The target is an FCP1 homology domain-containing protein from Gammaproteobacteria: MGPLPSIHVVLFLDFDGVVHKCQNESFERMHLIERLLDASPSMFIVISSSWRECGSITYLKSLFRSPYRDRVIGATPSLYLPSGSIGVRAAECEDFVTRHKVKAFICLDDDATLFPPEYPHLFRTDYYTGVNEKDLTDLIARYNVLMTRFY

The starting binder is a nanobody, numbered sequentially along its chain: EVQLQASGGGFVQPGGSLRLSCAASGSSDDLYSVGWFRQAPGKEREFVSAILGPITEMSYYADSVKGRFTISRDNSKNTVYLQMNSLRAEDTATYYCAPAIRRRNLNDDNYWGQGTQVTVSS

This is the structural model for those sequences.
């Protein structure tokens, strides 16, 4: 068994409106995340979903099929902010980025209110469909751009 | 657990100003998400203000202090400031600074430092 690939790009992964439609908890779109990881060998996942507040990292990893569990490397911290604070998800992700010296990242999320306006790291999905085939194509392209720019 | 020390409190008349400072004890290098909180006797600790960054710096304020208080950070000194203007009697409290990030356990009160007393009275 060879060494694990280097971590070059972090995907901050929301669940609701991303890996499934709305909040239906089916994980019906997870197979697209799996295909993204297969096409993006130096991409690793950090969980940014509110689901991280009610489960251990072991539980959160168990939501992924076995070959992909080692690609999930952590979860963002929670911040103490007033209800309705704009940009809270961006701040949680950026805390992880700063603390862990991450150079390249993508925030995959459906809710733009959790980010500053025109936030450059946000890849926005449609809440009502979750991630789709076009998104997958665009995410792979963005991964390759980030790899060229920073590595 | 990071130890943050609030200082700069004091006695001031209504309408006056104070500047509080929040610094790490020792040589902590990364205080990019810091919050100010306050607690009056017999009341719950409440959020006052937060400054987050460093990539996209954002400042947040409780409605009760918006327009009167300003949070700022001096990265060269690893220090966060809370400038409090137009102080009112209801601003009287012990003020605490802490990392804005909570640990995953439910006992979030374990990292509150000493705090600094602000008293606004005529």
């Amino acid at each position: 068994m060879g060494p694990l690939p280097s971590i070059h790009v972090v995907l901050f992964l929301d669940f609701d409106g991303v890996v499934h439609k709305c909040q239906n908890e089916s994980f019906e779109r997870m197979h697209l995340i799996e295909r993204l990881l297969d096409a993006s060998p130096s991409m690793f996942i950090v969980i940014s979903s509110s689901w991280r507040e009610c489960g251990s990292i072991t539980y959160l990893k168990s939501l992924f099929r076995s070959p992909y569990r080692d690609r999930v490397i952590g979860a963002t911290p929670s911040l103490y902010l007033p209800s309705g604070s704009i940009g809270v998800r961006a701040a949680e992700c950026e805390d992880f980025v700063t603390r862990h010296k991450v150079k390249a990242f993508i925030c995959l999320d459906d809710d733009a209110t959790l980010f500053p306006p025109e936030y450059p790291h946000l890849f926005r999905t449609d809440y009502y469909t979750g991630v789709n085939e076009k998104d997958l194509t665009d995410l792979i392209a963005r991964y390759n751009v980030l790899m060229t720019r920073f590595y | 657990e990071v130890q943050l020390q609030a200082s700069g409190g004091g006695f001031v008349q209504p309408g006056g100003s104070l500047r509080l400072s929040c610094a790490a004890s020792g040589s902590s290098d990364d205080l990019y998400s810091v919050g100010w909180f306050r607690q009056a006797p017999g009341k719950e600790r409440e959020f006052v203000s937060a400054i987050l960054g460093p990539i996209t710096e954002m400042s947040y304020y409780a409605d009760s202090v918006k327009g009167r208080f300003t949070i700022s950070r001096d990265n060269s000194k690893n220090t966060v400031y809370l400038q409090m203007n137009s102080l009112r009697a209801e601003d009287t409290a012990t003020y605490y600074c802490a990392p804005a990030i909570r640990r995953r356990n439910l006992n979030d009160d374990n990292y509150w430092g000493q705090g600094t007393q602000v008293t606004v009275s005529s």

Every structure and outcome here comes from computation, and nothing has been measured.

What happens with tryptophan in place of Ile55, in the binder's CDR2? The change is expected to hurt, so the starting design remains the reference, the best design so far. Ile55 rests against the target's helical residues Glu94 and Val97, whereas the tryptophan variant cannot be placed reliably on the target. The ring may fit poorly, but there are no contacts to confirm it.

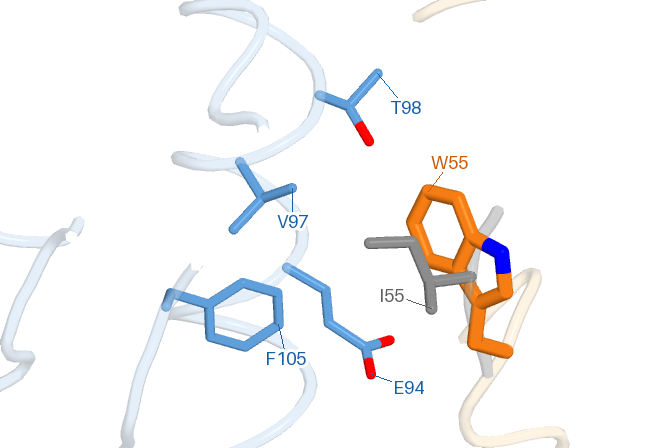
Tryptophan (orange) in place of the binder's Ile55 (gray), with target residues Glu94, Val97, Thr98 and Phe105 in blue. The close-ups each come from a single predicted structure, whose polar contacts are dashed; the description keeps to bonds found in a majority of the models.

How about valine in place of Ala50 in CDR2, with phenylalanine in place of Asp108 in CDR3? This pair is also expected to hurt, and is dropped. Ala50 only grazes the target's Leu81, and Asp108 has no consistent partner. The variant yields no trustworthy model of the complex, and neither change can be blamed alone.

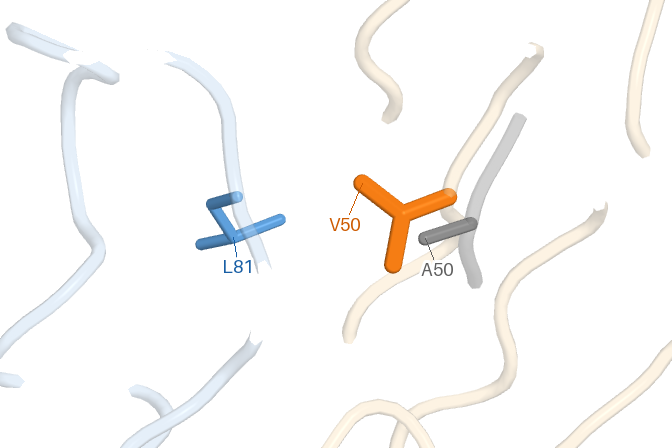
Valine in place of Ala50, with the target's Leu81.

Does phenylalanine in place of Tyr111, in CDR3, matter? It is expected to make little difference, and the reference stands. Without its hydroxyl, the ring no longer stays against the target's Tyr80, while the binder's Met58 picks up target Ala90. The lost contact seems dispensable, or at least replaceable.

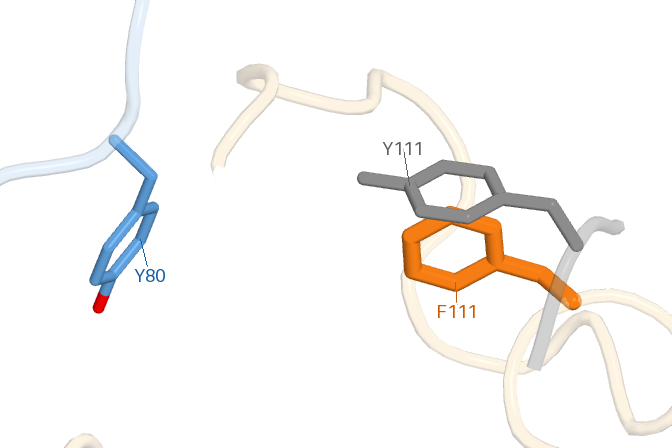
Phenylalanine in place of Tyr111, with the target's Tyr80.

What does asparagine in place of Tyr32 do in CDR1? It is expected to help, and this variant becomes the reference. Tyrosine simply leans on the target's Thr98, while the smaller amide hydrogen-bonds to both Asp95 and Thr98, probably a better match for this polar helix face. Nearby, the backbone of the binder's Ile55 gains a hydrogen bond to target Glu94.

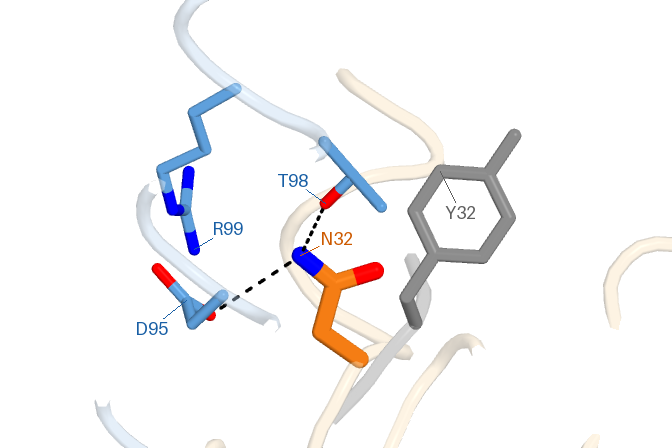
Asparagine in place of Tyr32, with the target's Asp95, Thr98 and Arg99.

And phenylalanine in place of Thr56 in CDR2, together with methionine in place of Ala100 in CDR3? The expected effect is about neutral, so neither is kept. Phenylalanine gives up threonine's side-chain hydrogen bond to the target's Glu94 but spreads over Ala90 and Ala91. Methionine preserves the backbone bond to target Tyr80 and adds packing there and at Leu81. The added nonpolar contact may just offset what is lost.

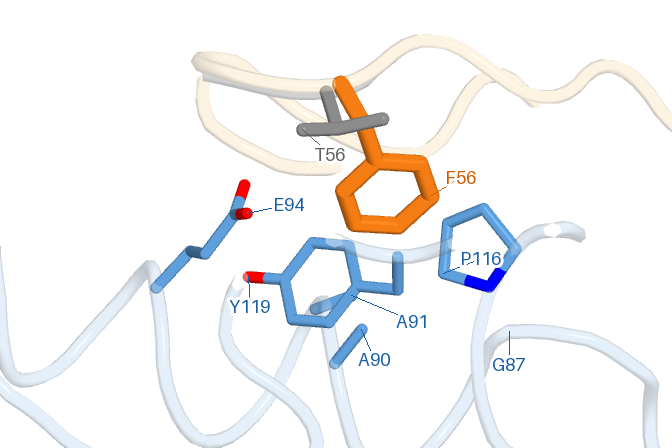
Phenylalanine in place of Thr56, with target residues including Ala90, Ala91, Glu94 and Tyr119.

What about lysine in place of Thr56, alone? That is expected to hurt, and threonine stays. Lysine still reaches the target's Pro116 and Tyr119 and keeps the backbone bond to Glu94, but it loses the side-chain bond and forms no salt bridge in return. The binder's Ile55 also slips off target Val97 and Thr98. Unlike the phenylalanine variant, this one apparently offers nothing in compensation.

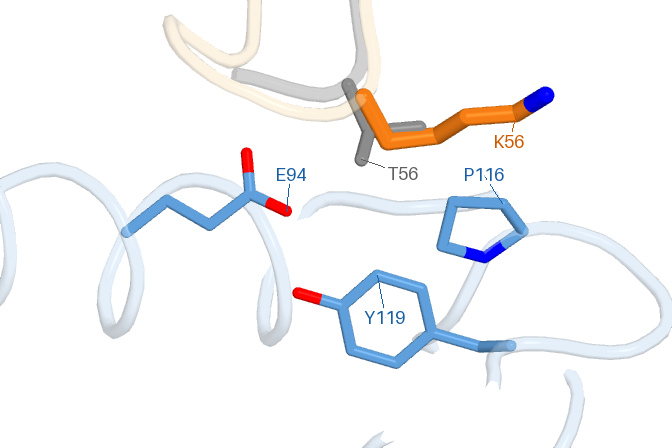
Lysine in place of Thr56, with the target's Glu94, Pro116 and Tyr119.

How does aspartate in place of Ser33 fare in CDR1? It is expected to hurt and is set aside. Serine touches the target's Leu79, whereas aspartate loses that contact and brings a negative charge close to target Asp95. Repulsion between the carboxylates is the likely cost.

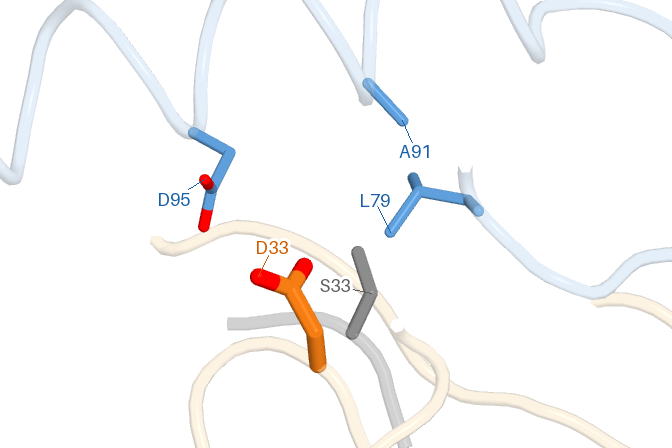
Aspartate in place of Ser33, with the target's Leu79, Ala91 and Asp95.

What follows from valine in place of Leu106, in CDR3? It is expected neither to help nor to hurt, and leucine remains. The shorter side chain falls away from the target's Tyr80, and the binder's Ile55 loses touch with target Val97. Neither contact appears decisive here.

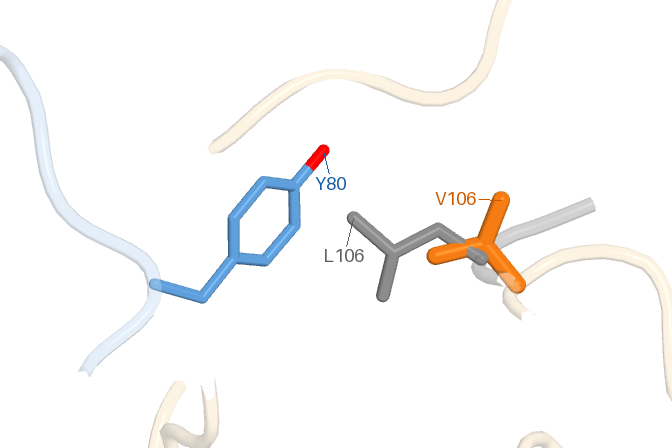
Valine in place of Leu106, with the target's Tyr80.

What if CDR2 has alanine in place of Pro54? The change is expected to help, giving a new reference. Alanine keeps proline's contacts with the target's Glu94 and Thr98 and adds a backbone hydrogen bond to Glu94. Proline has no amide hydrogen to donate, which plausibly explains the gain. In the binder's CDR1, Asp29 also gains a hydrogen bond to target Thr98, and Asp30 a salt bridge with target Arg99.

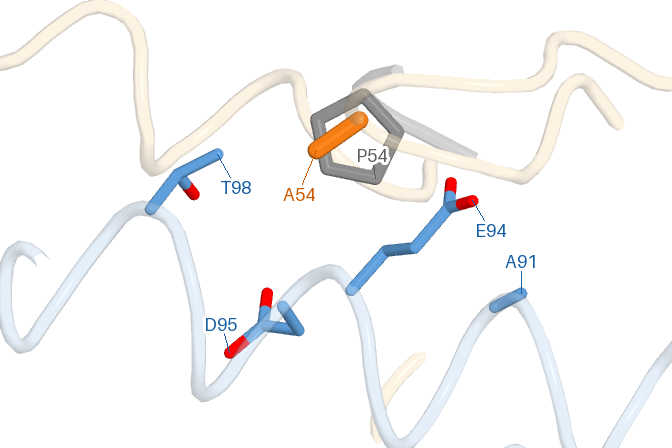
Alanine in place of Pro54, with the target's Ala91, Glu94, Asp95 and Thr98.

Next door, what comes of histidine in place of Ile55? It is expected to hurt badly, so isoleucine stays. The packing against the target's Glu94 and Val97 disappears, along with the backbone bond to Glu94, and the binder's Asp29 lets go of target Thr98. Taken with the tryptophan result, this suggests that the site suits a branched aliphatic side chain better than an aromatic ring.

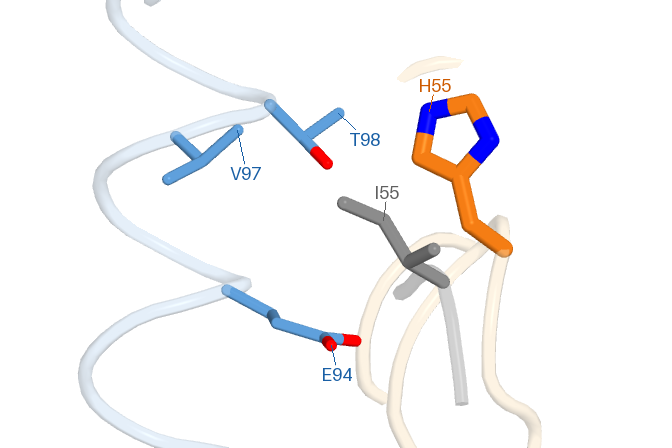
Histidine in place of Ile55, with the target's Glu94, Val97 and Thr98.

What of asparagine in place of Ser33 in CDR1, plus isoleucine in place of Arg103 in CDR3? Together they are expected to help, and both enter the reference. Asparagine touches the target's Leu79 as serine does, without aspartate's charge, and neither residue at binder position 103 holds a lasting contact. The contacts do not explain this gain.

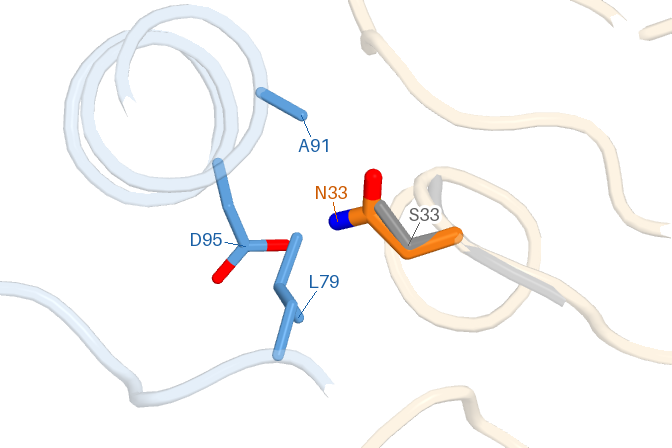
Asparagine in place of Ser33, with the target's Leu79, Ala91 and Asp95.

How does the binder respond to histidine in place of Thr56, proline in place of Ala100 and arginine in place of Ile103? The combination is expected to help and becomes the reference. In CDR2, histidine retains the backbone and side-chain hydrogen bonds to the target's Glu94, and lies against Glu94 and Tyr119 instead of Pro116. In CDR3, proline keeps the backbone bond to target Tyr80 and adds contact with Leu81, while the restored Arg103 finds no regular partner. Adding packing while preserving hydrogen bonds may be the advantage, though no single change can claim it.

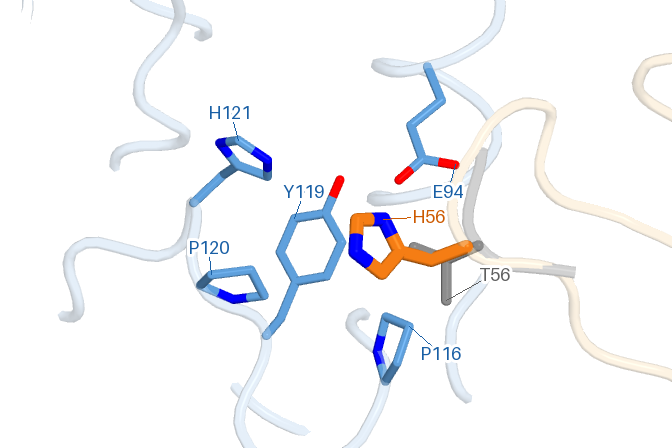
Histidine in place of Thr56, with target residues including Glu94, Pro116 and Tyr119.

Where does tryptophan in place of Met58, in CDR2, lead? It is expected to hurt considerably and is not kept. Methionine touches the target's Pro116. Tryptophan also covers Gly87, Ala90 and Ala91 and hydrogen-bonds to the backbone of Ile86. However, the binder's Tyr60 loses its own bond to that backbone and its contact with target Leu81, and the binder's Leu52 leaves target Leu79. The large ring seems to win its contacts at its neighbors' expense.

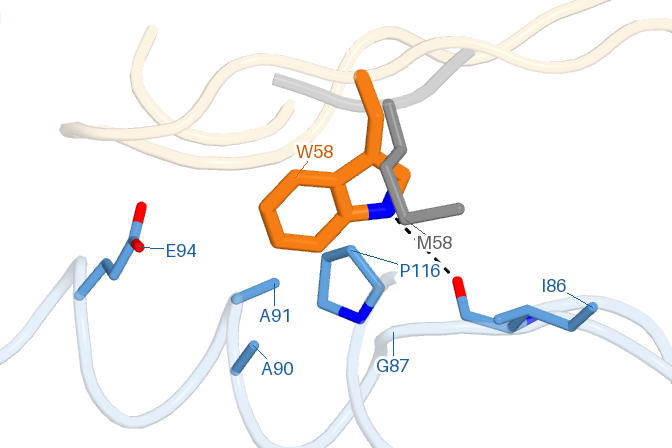
Tryptophan in place of Met58, with target residues including Ile86, Gly87, Ala90, Ala91 and Pro116.

What if CDR2 takes leucine in place of Ala50, isoleucine in place of Leu52 and tryptophan in place of His56? This variant is expected to hurt a great deal, and the reference holds. Leu50 meets the target's Leu81, but Ile52 loses target Leu79 and Leu81, and Trp56 lies along the target loop around Tyr119 with no hydrogen bonds to Glu94. The whole binder shifts, perhaps to accommodate the added bulk, although the changes cannot be judged separately.

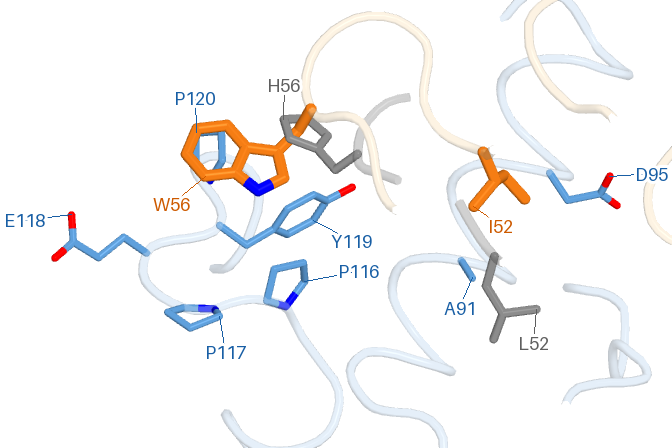
Tryptophan in place of His56 and isoleucine in place of Leu52, with target residues including Ala91, Asp95, Pro116 and Tyr119.

Back in CDR1, what does arginine in place of Asn32 bring? It is expected to hurt, so asparagine is retained. Arginine still hydrogen-bonds to the target's Thr98, but loses the bond to Asp95 and puts a positive charge beside Arg99. The binder's Asp29 also loses its bonds to target Thr98 and Arg99. Both length and charge probably disturb this polar network.

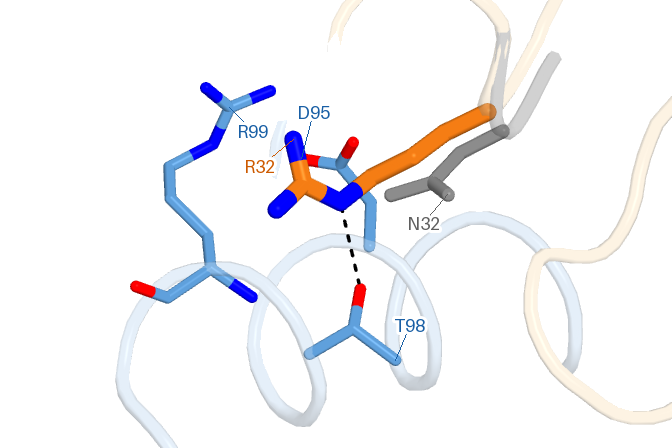
Arginine in place of Asn32, with the target's Asp95, Thr98 and Arg99.

And methionine in place of Ala50 with asparagine in place of Ala54, both in CDR2? The pair is expected to hurt severely and is discarded. Methionine settles against the target's Leu81, but Asn54 merely brushes target Glu94 and Val97, without alanine's backbone bond to Glu94, and the binder moves on the target. Crowding at either position could be responsible.

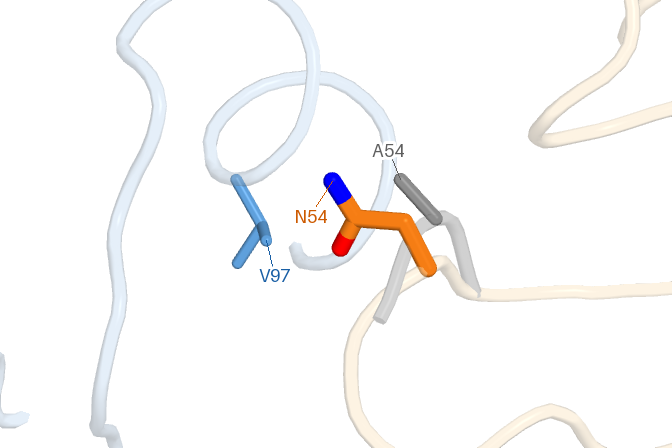
Asparagine in place of Ala54, with the target's Val97 and the old binder laid onto the new pose.

The best design overall carries asparagine in place of both Tyr32 and Ser33, alanine in place of Pro54, histidine in place of Thr56 and proline in place of Ala100. It is predicted to bind far better than the starting design, and its interface is modelled with confidence.

Its sequence is: EVQLQASGGGFVQPGGSLRLSCAASGSSDDLNNVGWFRQAPGKEREFVSAILGAIHEMSYYADSVKGRFTISRDNSKNTVYLQMNSLRAEDTATYYCAPPIRRRNLNDDNYWGQGTQVTVSS

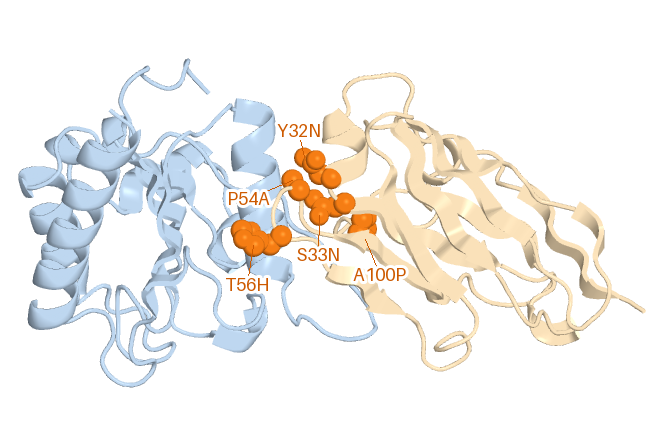
The final complex, with the target pale blue, the binder pale orange and the side chains that differ from the start as orange spheres.

What, then, does this target want from a binder? Along its helix from Glu94 to Arg99, the predictions favor well-placed hydrogen bonds. Target Glu94 engages the backbone of binder positions 54 to 56, where the preferred design has a small alanine, an aliphatic isoleucine and a histidine that both bonds and packs. Target Asp95 and Thr98 suit a short neutral amide at binder position 32, with an uncharged neighbor at 33, while the binder's Asp29 and Asp30 engage target Arg99.

Along the target loop from Ser78 to Ile86, the favored design combines nonpolar contact, through its own Phe47, Leu52, Tyr60 and Pro100, with backbone pairing at positions 100 and 102. Its Arg102 also forms a salt bridge with target Glu53, and its flexible Met58 reaches target Pro116.

The predictions argue against aromatic rings at binder position 55, lysine at 56, tryptophan at 58, and like charges near the target's Asp95 or Arg99. Every variant that enlarges the binder's Ala50 also fares worse, though always alongside other changes. Extra packing appears worthwhile only when the existing hydrogen bonds survive it.